Engineer: The target is a phosphoesterase from a Deltaproteobacteria bacterium, possibly one domain of it: MTSLRVGVLADTHGLLGDDTLAALAGSDAILHAGDIGDEALLDELRRIAPVVAVVGNGDPELTDRYPWEQRVELGGARILLCHWYDNFGKIHPSVARELADWQPHALVYGHTHEVVNERSEGCLRFNPGYAGPAAPGRRRSVGRLTVQGPAIEGEILWLDPEPASRPGGLNANGP
The starting binder is a nanobody: QVQLQESGGGLVQPGGSLRLSCAASGTTSSILVAGWYRQAPGKERELVASILSDGRTNYAESVEGRFTISRDNVKNTLYLQMNSLKPEDTAMYYCRDLNSNSWGQGTQVTVSS

A model of the two together, with the target as the first chain:
């Protein structure tokens, strides 16, 4: 049985680099979890695979064309796609309703610019991290989901090298 | 299990038209994310056109303006209208339902004088 490979990215903020495109090559589908920035970059992603996108808080001019949340069925798995899920311990009420009502196998989101790849209550919680313009203290990433429904596994694909060892204990590139 | 059946391929002269159909059957609900792919001899299979549940479509650069993907949700059937066909369009054409990760068996399109 061949698994379905799903590329995942978020928080592009209007920039799509060649290394990002290379990391997503070979995807069967691509999910963009919001803060797209420039709708034209979705056309570039569509050259690789079909793209499902949601808007983020940085996409005010796209809200009439893209939803805030999307139920996605790929490879026999239910995936809930959104941008804003968790804001300092407060779960967005609409997302909480969808989690209860639809019971997805994975929740894919963005917003925090921090990678998440963990399972909670039978649902994969997945944030691909930050894929926008290079900036000091930010390590860029995208994600990959491998789907053989209902099984779904996530992987973070780092676009920037691991930072050098830090003296004294704090990560120089921090969350 | 979802079964996909392509039809509508054949031999056509350059500049001609064909309409491919892909009928879905089985226990799966509506096609939500689907596409047409093609494979020429000795080449990798490539995405030609895609359609999302909300009706958004996308096309490979080589077919933009000439091919149109569409879907009939009542008949659960995916279509590819191919106009202004070129010899370079010669390939086996496959439909794919990404919800079930199912492929059809393919239909041959041959464009030659």
């Amino acid at each position: 049985m061949t698994s379905l490979r799903v590329g995942v990215l978020a928080d592009t903020h209007g920039l799509l680099g060649d290394d990002t495109l290379a990391a997503l090559a070979g995807s069967d589908a691509i999910l963009h979890a919001g803060d797209i920035g420039d709708e034209a970059l979705l056309d570039e992603l569509r050259r690789i695979a079909p793209v499902v996108a949601v808007v983020g808080n940085g996409d005010p001019e796209l809200t009439d064309r893209y939803p805030w949340e999307q139920r996605v069925e790929l490879g026999g798995a239910r995936i809930l796609l959104c941008h804003w899920y968790d804001n300092f311990g407060k779960i967005h009420p609409s997302v909480a309703r969808e989690l209860a009502d639809w019971q997805p196998h994975a929740l894919v989101y963005g917003h925090t610019h921090e990678v998440v790849n963990e399972r909670s209550e039978g649902c994969l919680r997945f944030n691909p991290g930050y894929a926008g313009p290079a900036a000091p203290g930010r390590r860029r990433s995208v994600g990959r989901l491998t789907v053989q429904g209902p099984a779904i596994e996530g992987e973070i694909l780092w676009l920037d090298p691991e930072p050098a060892s830090r003296p004294g204990g704090l990560n120089a590139n921090g969350p | 299990q979802v079964q996909l059946q392509e039809s509508g391929g054949g031999l056509v002269q350059p500049g001609g038209s064909l309409r491919l159909s892909c009928a879905a059957s089985g226990t799966t609900s509506s096609i939500l994310v689907a596409g047409w792919y093609r494979q020429a001899p000795g080449k990798e299979r490539e995405l030609v056109a895609s359609i999302l549940s909300d009706g958004r479509t996308n096309y490979a650069e080589s077919v933009e303006g000439r091919f149109t993907i569409s879907r009939d949700n009542v008949k659960n059937t995916l279509y590819l209208q191919m106009n202004s066909l070129k010899p370079e369009d010669t390939a086996m054409y496959y439909c794919r339902d990404l919800n079930s990760n199912s492929w059809g068996q393919g239909t041959q399109v041959t464009v030659s004088s």
Where does it sit?

Analyst: Mostly on the target's Pro50-Val51-Val52 stretch and its Gln70 to Gly76 stretch, with Arg46 and Arg47 at one side and Asp28 and Leu4 at another. In the binder, CDR1 offers Leu32 and Val33, CDR2 offers Ser50, Leu52, Arg56 and Asn58, and CDR3 offers Arg96, Leu98, Asn99 and Asn101. Framework residues Leu47 and Glu61 also take part. Numbers run sequentially along each chain, not in an antibody scheme. Structures and outcomes here are all computed predictions; no assay stands behind them.

Engineer: Start with CDR2. What is the expected binding outcome of L52F relative to the incumbent, here the starting design?

Analyst: Likely impaired. Leu52 lies against the target's Val51 and Val52. The modelled Phe52 keeps Val51 but trades Val52 for Arg46 and Pro50, and the binder's Arg56 swaps its bond to the Arg65 backbone for one to Tyr66. The larger aromatic ring probably fits this valine patch less well. The incumbent stays.

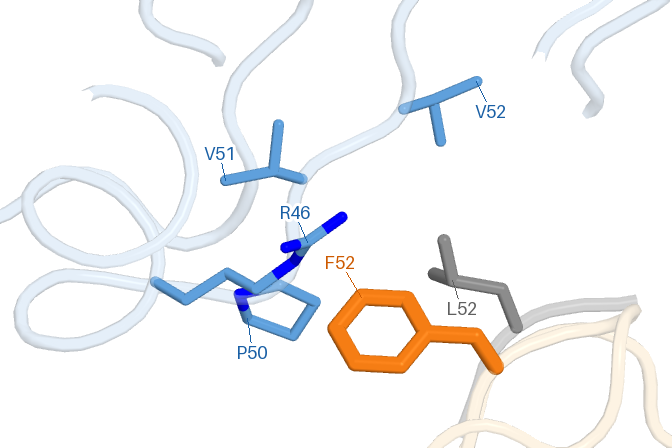
L52F with the target's Arg46, Pro50, Val51 and Val52; the old side chain is gray, the new one orange and the target's residues blue. Dashes in these pictures mark polar contacts in a single prediction; the text follows the consensus of the predictions, so the two can differ.

Engineer: Now CDR3. Claim: the variant with L98I and N99V is a better binder than the incumbent. Agree or disagree?

Analyst: Disagree; it is predicted to bind far worse. In the incumbent, Leu98 sits against Asp28 and Asn99 against Glu73, and both make backbone-to-backbone hydrogen bonds to the Gly75-Gly76 loop. The variant has no reliable modelled pose, so its new contacts can't be read. Losing asparagine's polar group beside charged Glu73 may contribute, but the pair can't be separated.

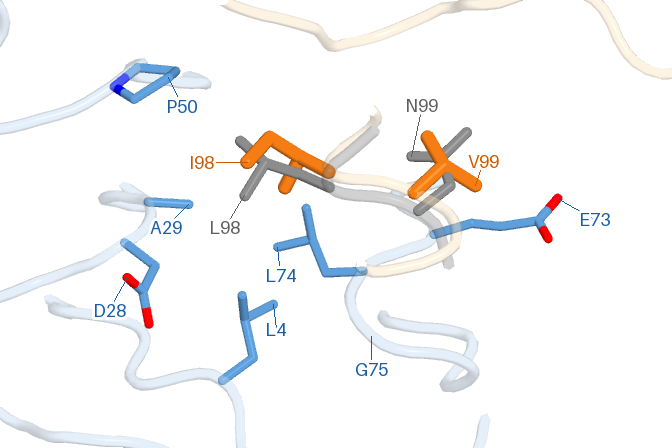
L98I and N99V with the target's Leu4, Asp28, Ala29, Pro50, Glu73, Leu74 and Gly75.

Engineer: Is the variant carrying V33M, L98W and N99L a stronger binder?

Analyst: No, it's predicted to be a much weaker one. Val33 touches Pro50 and Leu74, while Leu98 and Asn99 hold the contacts just described. Again the model settles on no trustworthy pose. Two of the three new side chains are much bulkier than the old, and crowding is a plausible cause, though no single substitution can be blamed.

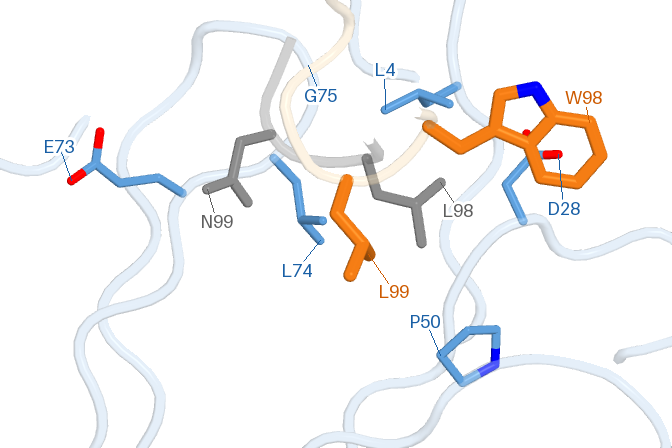
L98W and N99L with the target's Leu4, Asp28, Pro50, Glu73, Leu74 and Gly75.

Engineer: What is the expected outcome of S50N with L98D?

Analyst: Likely impaired, by a large margin. Ser50 is a small residue against Pro50, and Leu98 neighbors the target's Asp28. Aspartate at 98 would put a negative charge near another, a likely source of repulsion. With no dependable pose, that remains an inference, and S50N may also matter.

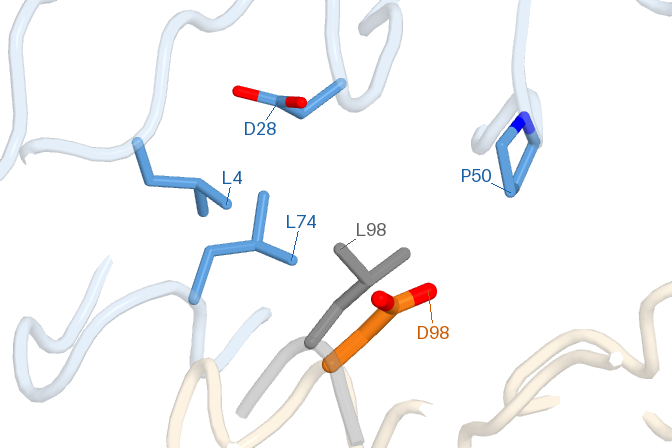
L98D, laid onto the earlier design's pose, with the target's Leu4, Asp28, Pro50 and Leu74.

Engineer: Claim: L32N together with N58S beats the incumbent. Agree or disagree?

Analyst: Agree; it is predicted to bind better. Leu32 rested on Glu73, and Asn32 makes only slight contact there. Asn58 bonded to the Arg46 backbone; Ser58 loses that bond but still touches Arg46. Elsewhere, Asn99's side chain gains a bond to the Gly76 backbone. Replacing a greasy leucine beside a charged glutamate with a polar residue may help, but the two substitutions aren't separated. Both carry forward.

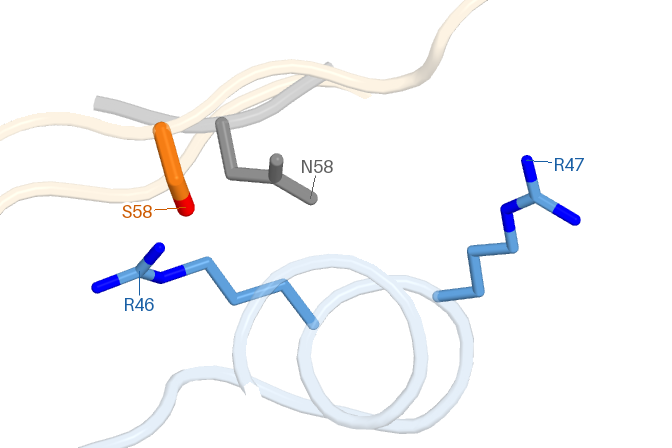
N58S with the target's Arg46 and Arg47.

Engineer: From that new incumbent, is the variant with N32Y, S58D and L98I a stronger binder?

Analyst: No, it's predicted to be far weaker. Tyr32 finds no lasting contact with the target. Asp58 still touches Arg46 but comes near the target's Asp43, a like charge. Ile98 reaches Leu74 but loses Asp28, Pro50 and the backbone bond to Gly75. That lost anchor may be part of the cost; the three changes can't be ranked.

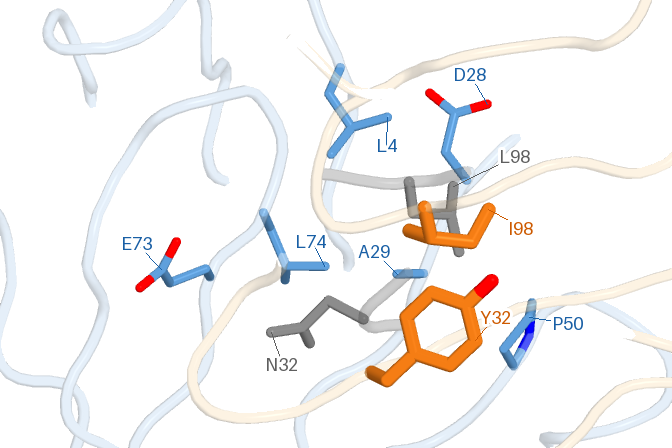
L98I and N32Y with the target's Leu4, Asp28, Ala29, Pro50, Glu73 and Leu74.

Engineer: A single CDR2 substitution, then: what is the expected outcome of S53P?

Analyst: Likely improved. Ser53 hydrogen-bonds to Gln70; Pro53 gives up that bond and lies against the same residue. Meanwhile Asn32 settles onto Glu73 and bonds to its backbone. Proline's rigidity may steady the loop, though the contacts alone don't prove it. S53P is carried forward.

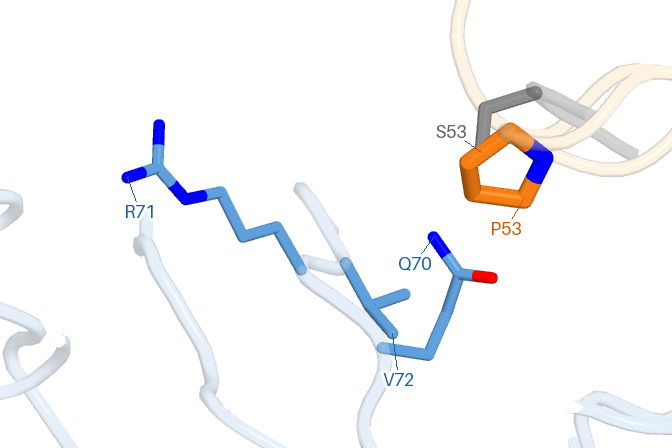
S53P with the target's Gln70, Arg71 and Val72.

Engineer: Claim: adding I31F, L52V and R56T gives a better binder than the incumbent. Agree or disagree?

Analyst: Agree; the prediction favors it. Residue 31 touches nothing on the target before or after. Val52 keeps Val52 of the target but drops Val51. Thr56 gives up Arg56's bond to the Arg65 backbone and most of its contact with Tyr66, but also removes a positive charge close to Arg65. Around them, Val33 gains Pro50, Pro53 gains Val52 and Asp54 gains Pro67, while Leu98 loses Pro50. Easing the like-charge clash is one possible reason, but credit stays shared. All three carry forward.

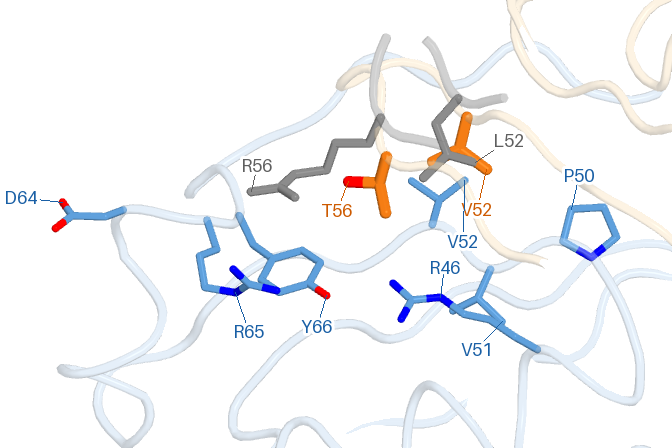
R56T and L52V with the target's Arg46, Pro50, Val51, Val52, Asp64, Arg65 and Tyr66.

Engineer: Is the V33W variant a stronger binder?

Analyst: No, it's predicted to be much weaker, even though Trp33 touches more of the target: Ala29, Leu31, Pro50, Val52, Val72 and Leu74, against Pro50 and Leu74 for Val33. In exchange, Asn32 loses its hold on Glu73 and Pro53 leaves Val52. The large ring probably displaces its neighbors. The incumbent stays.

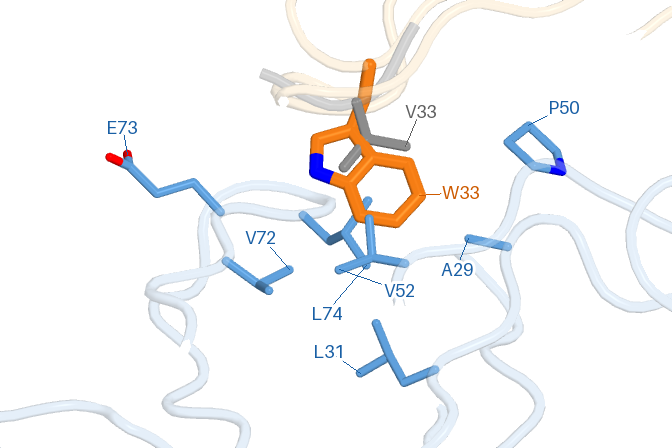
V33W with the target's Ala29, Leu31, Pro50, Val52, Val72, Glu73 and Leu74.

Engineer: What is the expected outcome of L98K on its own?

Analyst: Likely impaired, and heavily. Leu98 now sits among Leu4, Asp28 and Leu74. Lys98 keeps the backbone bond to Gly75, touches Pro50 and Leu74, and its side chain bonds to the Asp28 backbone, but Leu4 is lost and Arg96 no longer rests against Asp28. Placing a charge among greasy residues likely costs more than the new bond returns.

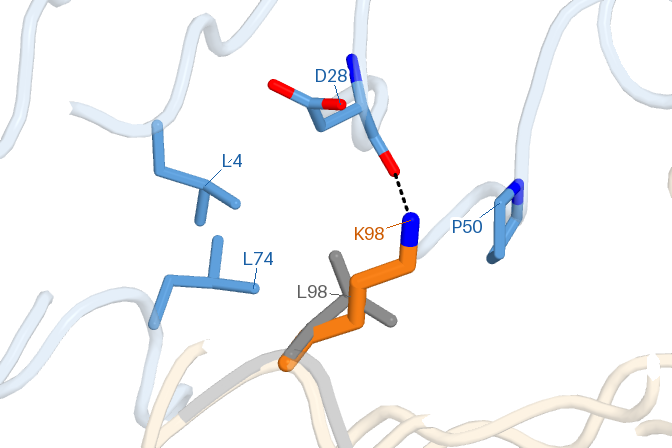
L98K with the target's Leu4, Asp28, Pro50 and Leu74.

Engineer: Claim: L98T with N99H improves on the incumbent. Agree or disagree?

Analyst: Disagree; it is predicted to bind worse. Thr98 keeps Leu4 and the backbone bond to Gly75 but loses Asp28 and Leu74. His99 keeps its backbone bonds and its contact with Glu73, while the side-chain bonds to Glu73 and the Gly76 backbone vanish. Threonine's smaller, more polar side chain probably fills the greasy spot less well, though histidine may share the blame.

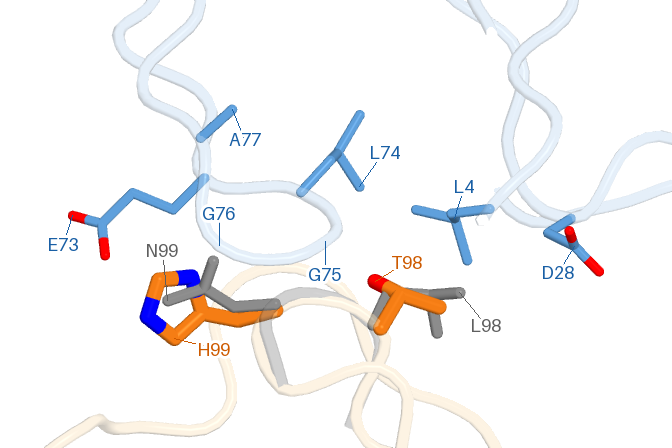
N99H and L98T with the target's Leu4, Asp28, Glu73, Leu74, Gly75, Gly76 and Ala77.

Engineer: Is T56R, which restores the original arginine, a stronger binder?

Analyst: No, it's predicted to bind about as well. Arg56 regains the Arg65 backbone bond and contact with Tyr66, but sits near the like charges of Arg46 and Arg65. Those effects may cancel. It also suggests that R56T alone contributed little to the earlier gain. Thr56 stays.

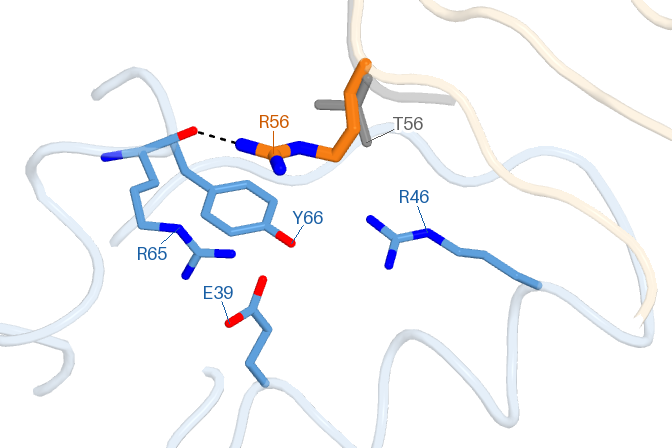
T56R with the target's Glu39, Arg46, Arg65 and Tyr66.

Engineer: What is the expected outcome of N32F, S58T and N101R together?

Analyst: Likely impaired. Phe32 loses Asn32's contact with Glu73 and the bond to its backbone. Thr58 still touches Arg46. Arg101 adds Met1, Ser3, Gly75 and Gln148 to the Leu4 contact and the Thr2 backbone bond that Asn101 had. Yet Glu61 loses its salt bridge with Arg47, and Asp54 leaves Pro67. Extra reach at 101 evidently doesn't make up for the whole set; which change hurts is unresolved.

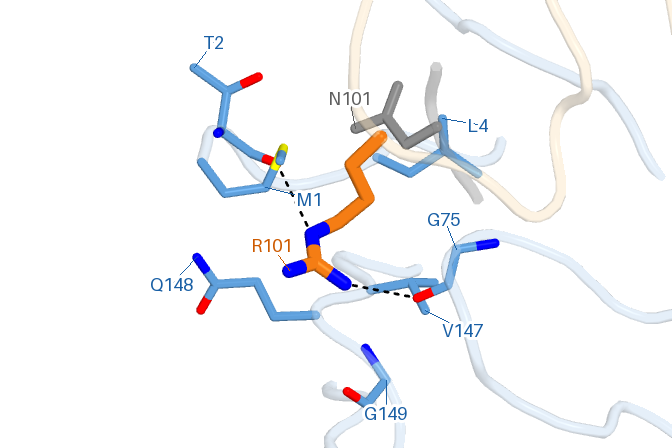
N101R with the target's Met1, Thr2, Leu4, Gly75, Val147, Gln148 and Gly149.

Engineer: Claim: V52M is a better binder than the incumbent. Agree or disagree?

Analyst: Disagree; it is predicted to bind worse. Met52 touches Pro50, Val51 and Val52, where Val52 of the binder meets only the target's Val52. But Val33 loses Pro50 and Asp54 loses Pro67. The longer side chain probably disturbs its neighbors.

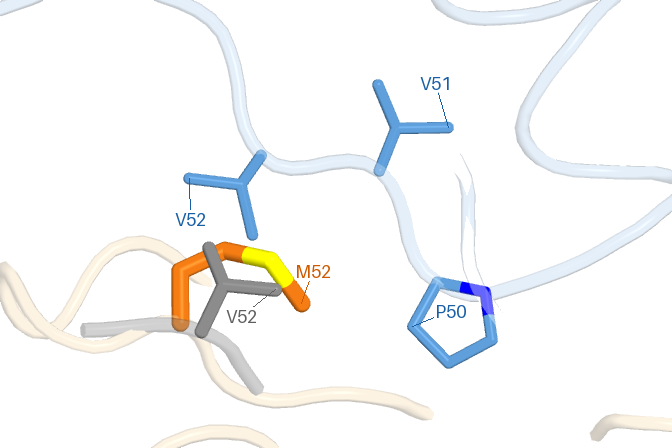
V52M with the target's Pro50, Val51 and Val52.

Engineer: Is the variant with S50G and P53S a stronger binder?

Analyst: No, it's predicted to be weaker. Gly50 and Ser53 keep only faint contact with Pro50 and Gln70, and Ser53 loses Val52. Asn32 also lets go of Glu73. Both substitutions remove side-chain bulk, a likely part of the loss, though their shares are unknown.

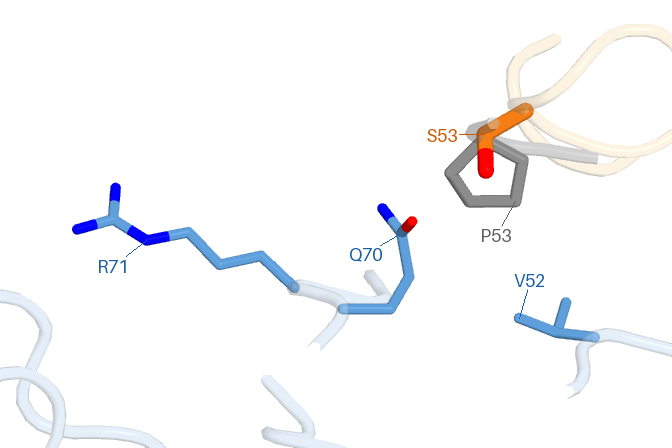
P53S with the target's Val52, Gln70 and Arg71.

Engineer: What is the expected outcome of S30G with N32Q?

Analyst: Likely comparable to the incumbent. Residue 30 touches nothing on the target either way. Gln32 loses both of Asn32's interactions with Glu73, and Asn99 loses its side-chain bond to the Gly76 backbone, while Leu98 gains Pro50. The contacts don't explain why the balance holds. The incumbent stays.

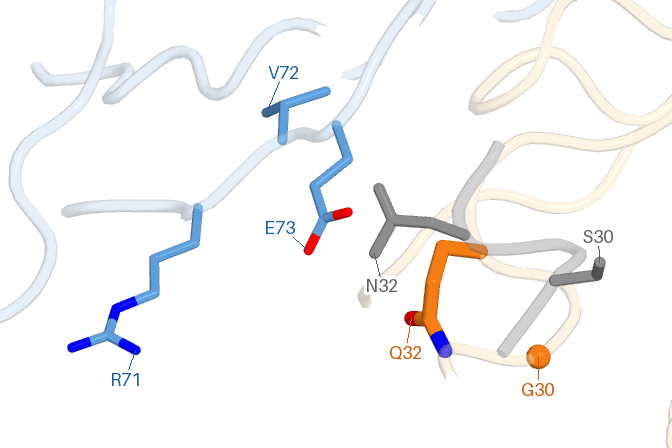
N32Q and S30G with the target's Arg71, Val72 and Glu73.

Engineer: Claim: S58A is a better binder than the incumbent. Agree or disagree?

Analyst: Disagree; it's predicted to be about equal. Ala58 rests against Arg46 just as Ser58 does, so the serine hydroxyl probably adds little. Ser58 stays.

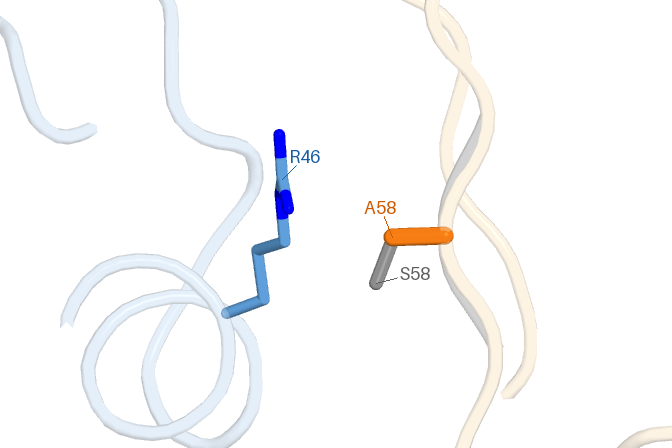
S58A with the target's Arg46.

Engineer: Which design stands at the end?

Analyst: The one carrying I31F, L32N, L52V, S53P, R56T and N58S, predicted to bind far better than the start: QVQLQESGGGLVQPGGSLRLSCAASGTTSSFNVAGWYRQAPGKERELVASIVPDGTTSYAESVEGRFTISRDNVKNTLYLQMNSLKPEDTAMYYCRDLNSNSWGQGTQVTVSS

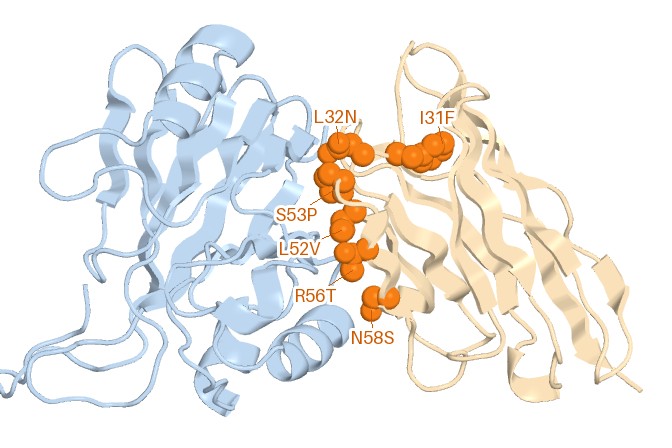
The whole final complex, with the target pale blue, the binder pale orange and the side chains that differ from the start as orange spheres.

Engineer: So what does this target want from a binder?

Analyst: The predictions favor leucine at 98, set among Leu4, Asp28 and Leu74. Lysine alone fails there, and isoleucine, tryptophan, aspartate and threonine appear only in losing combinations. Asparagine at 99, facing Glu73 and the glycine loop, looks worth keeping: valine, leucine and histidine all come in losing sets.

At 33 and 52, the predictions favor compact valine. Tryptophan at 33 and methionine at 52 gain contacts yet lose overall, so more contact isn't automatically better. Proline suits 53, beside Gln70 and Val52. Serine at 50 is the safe choice, though its alternatives were never tried alone.

Near Glu73, position 32 seems to prefer a polar residue: asparagine arrives in a winning pair and glutamine holds level in another, while tyrosine and phenylalanine appear only in losing sets. Position 58 accepts serine or alanine; aspartate, near Asp43, is a doubtful choice. Position 56 tolerates threonine or arginine.

Arg96 with Asp28 and Glu61 with Arg47 pair opposite charges. Neither binder residue was varied, so keeping them is sensible but untested. Above all, avoid charge or excess bulk in the greasy center, and judge a substitution by what its neighbors lose as well as what it touches.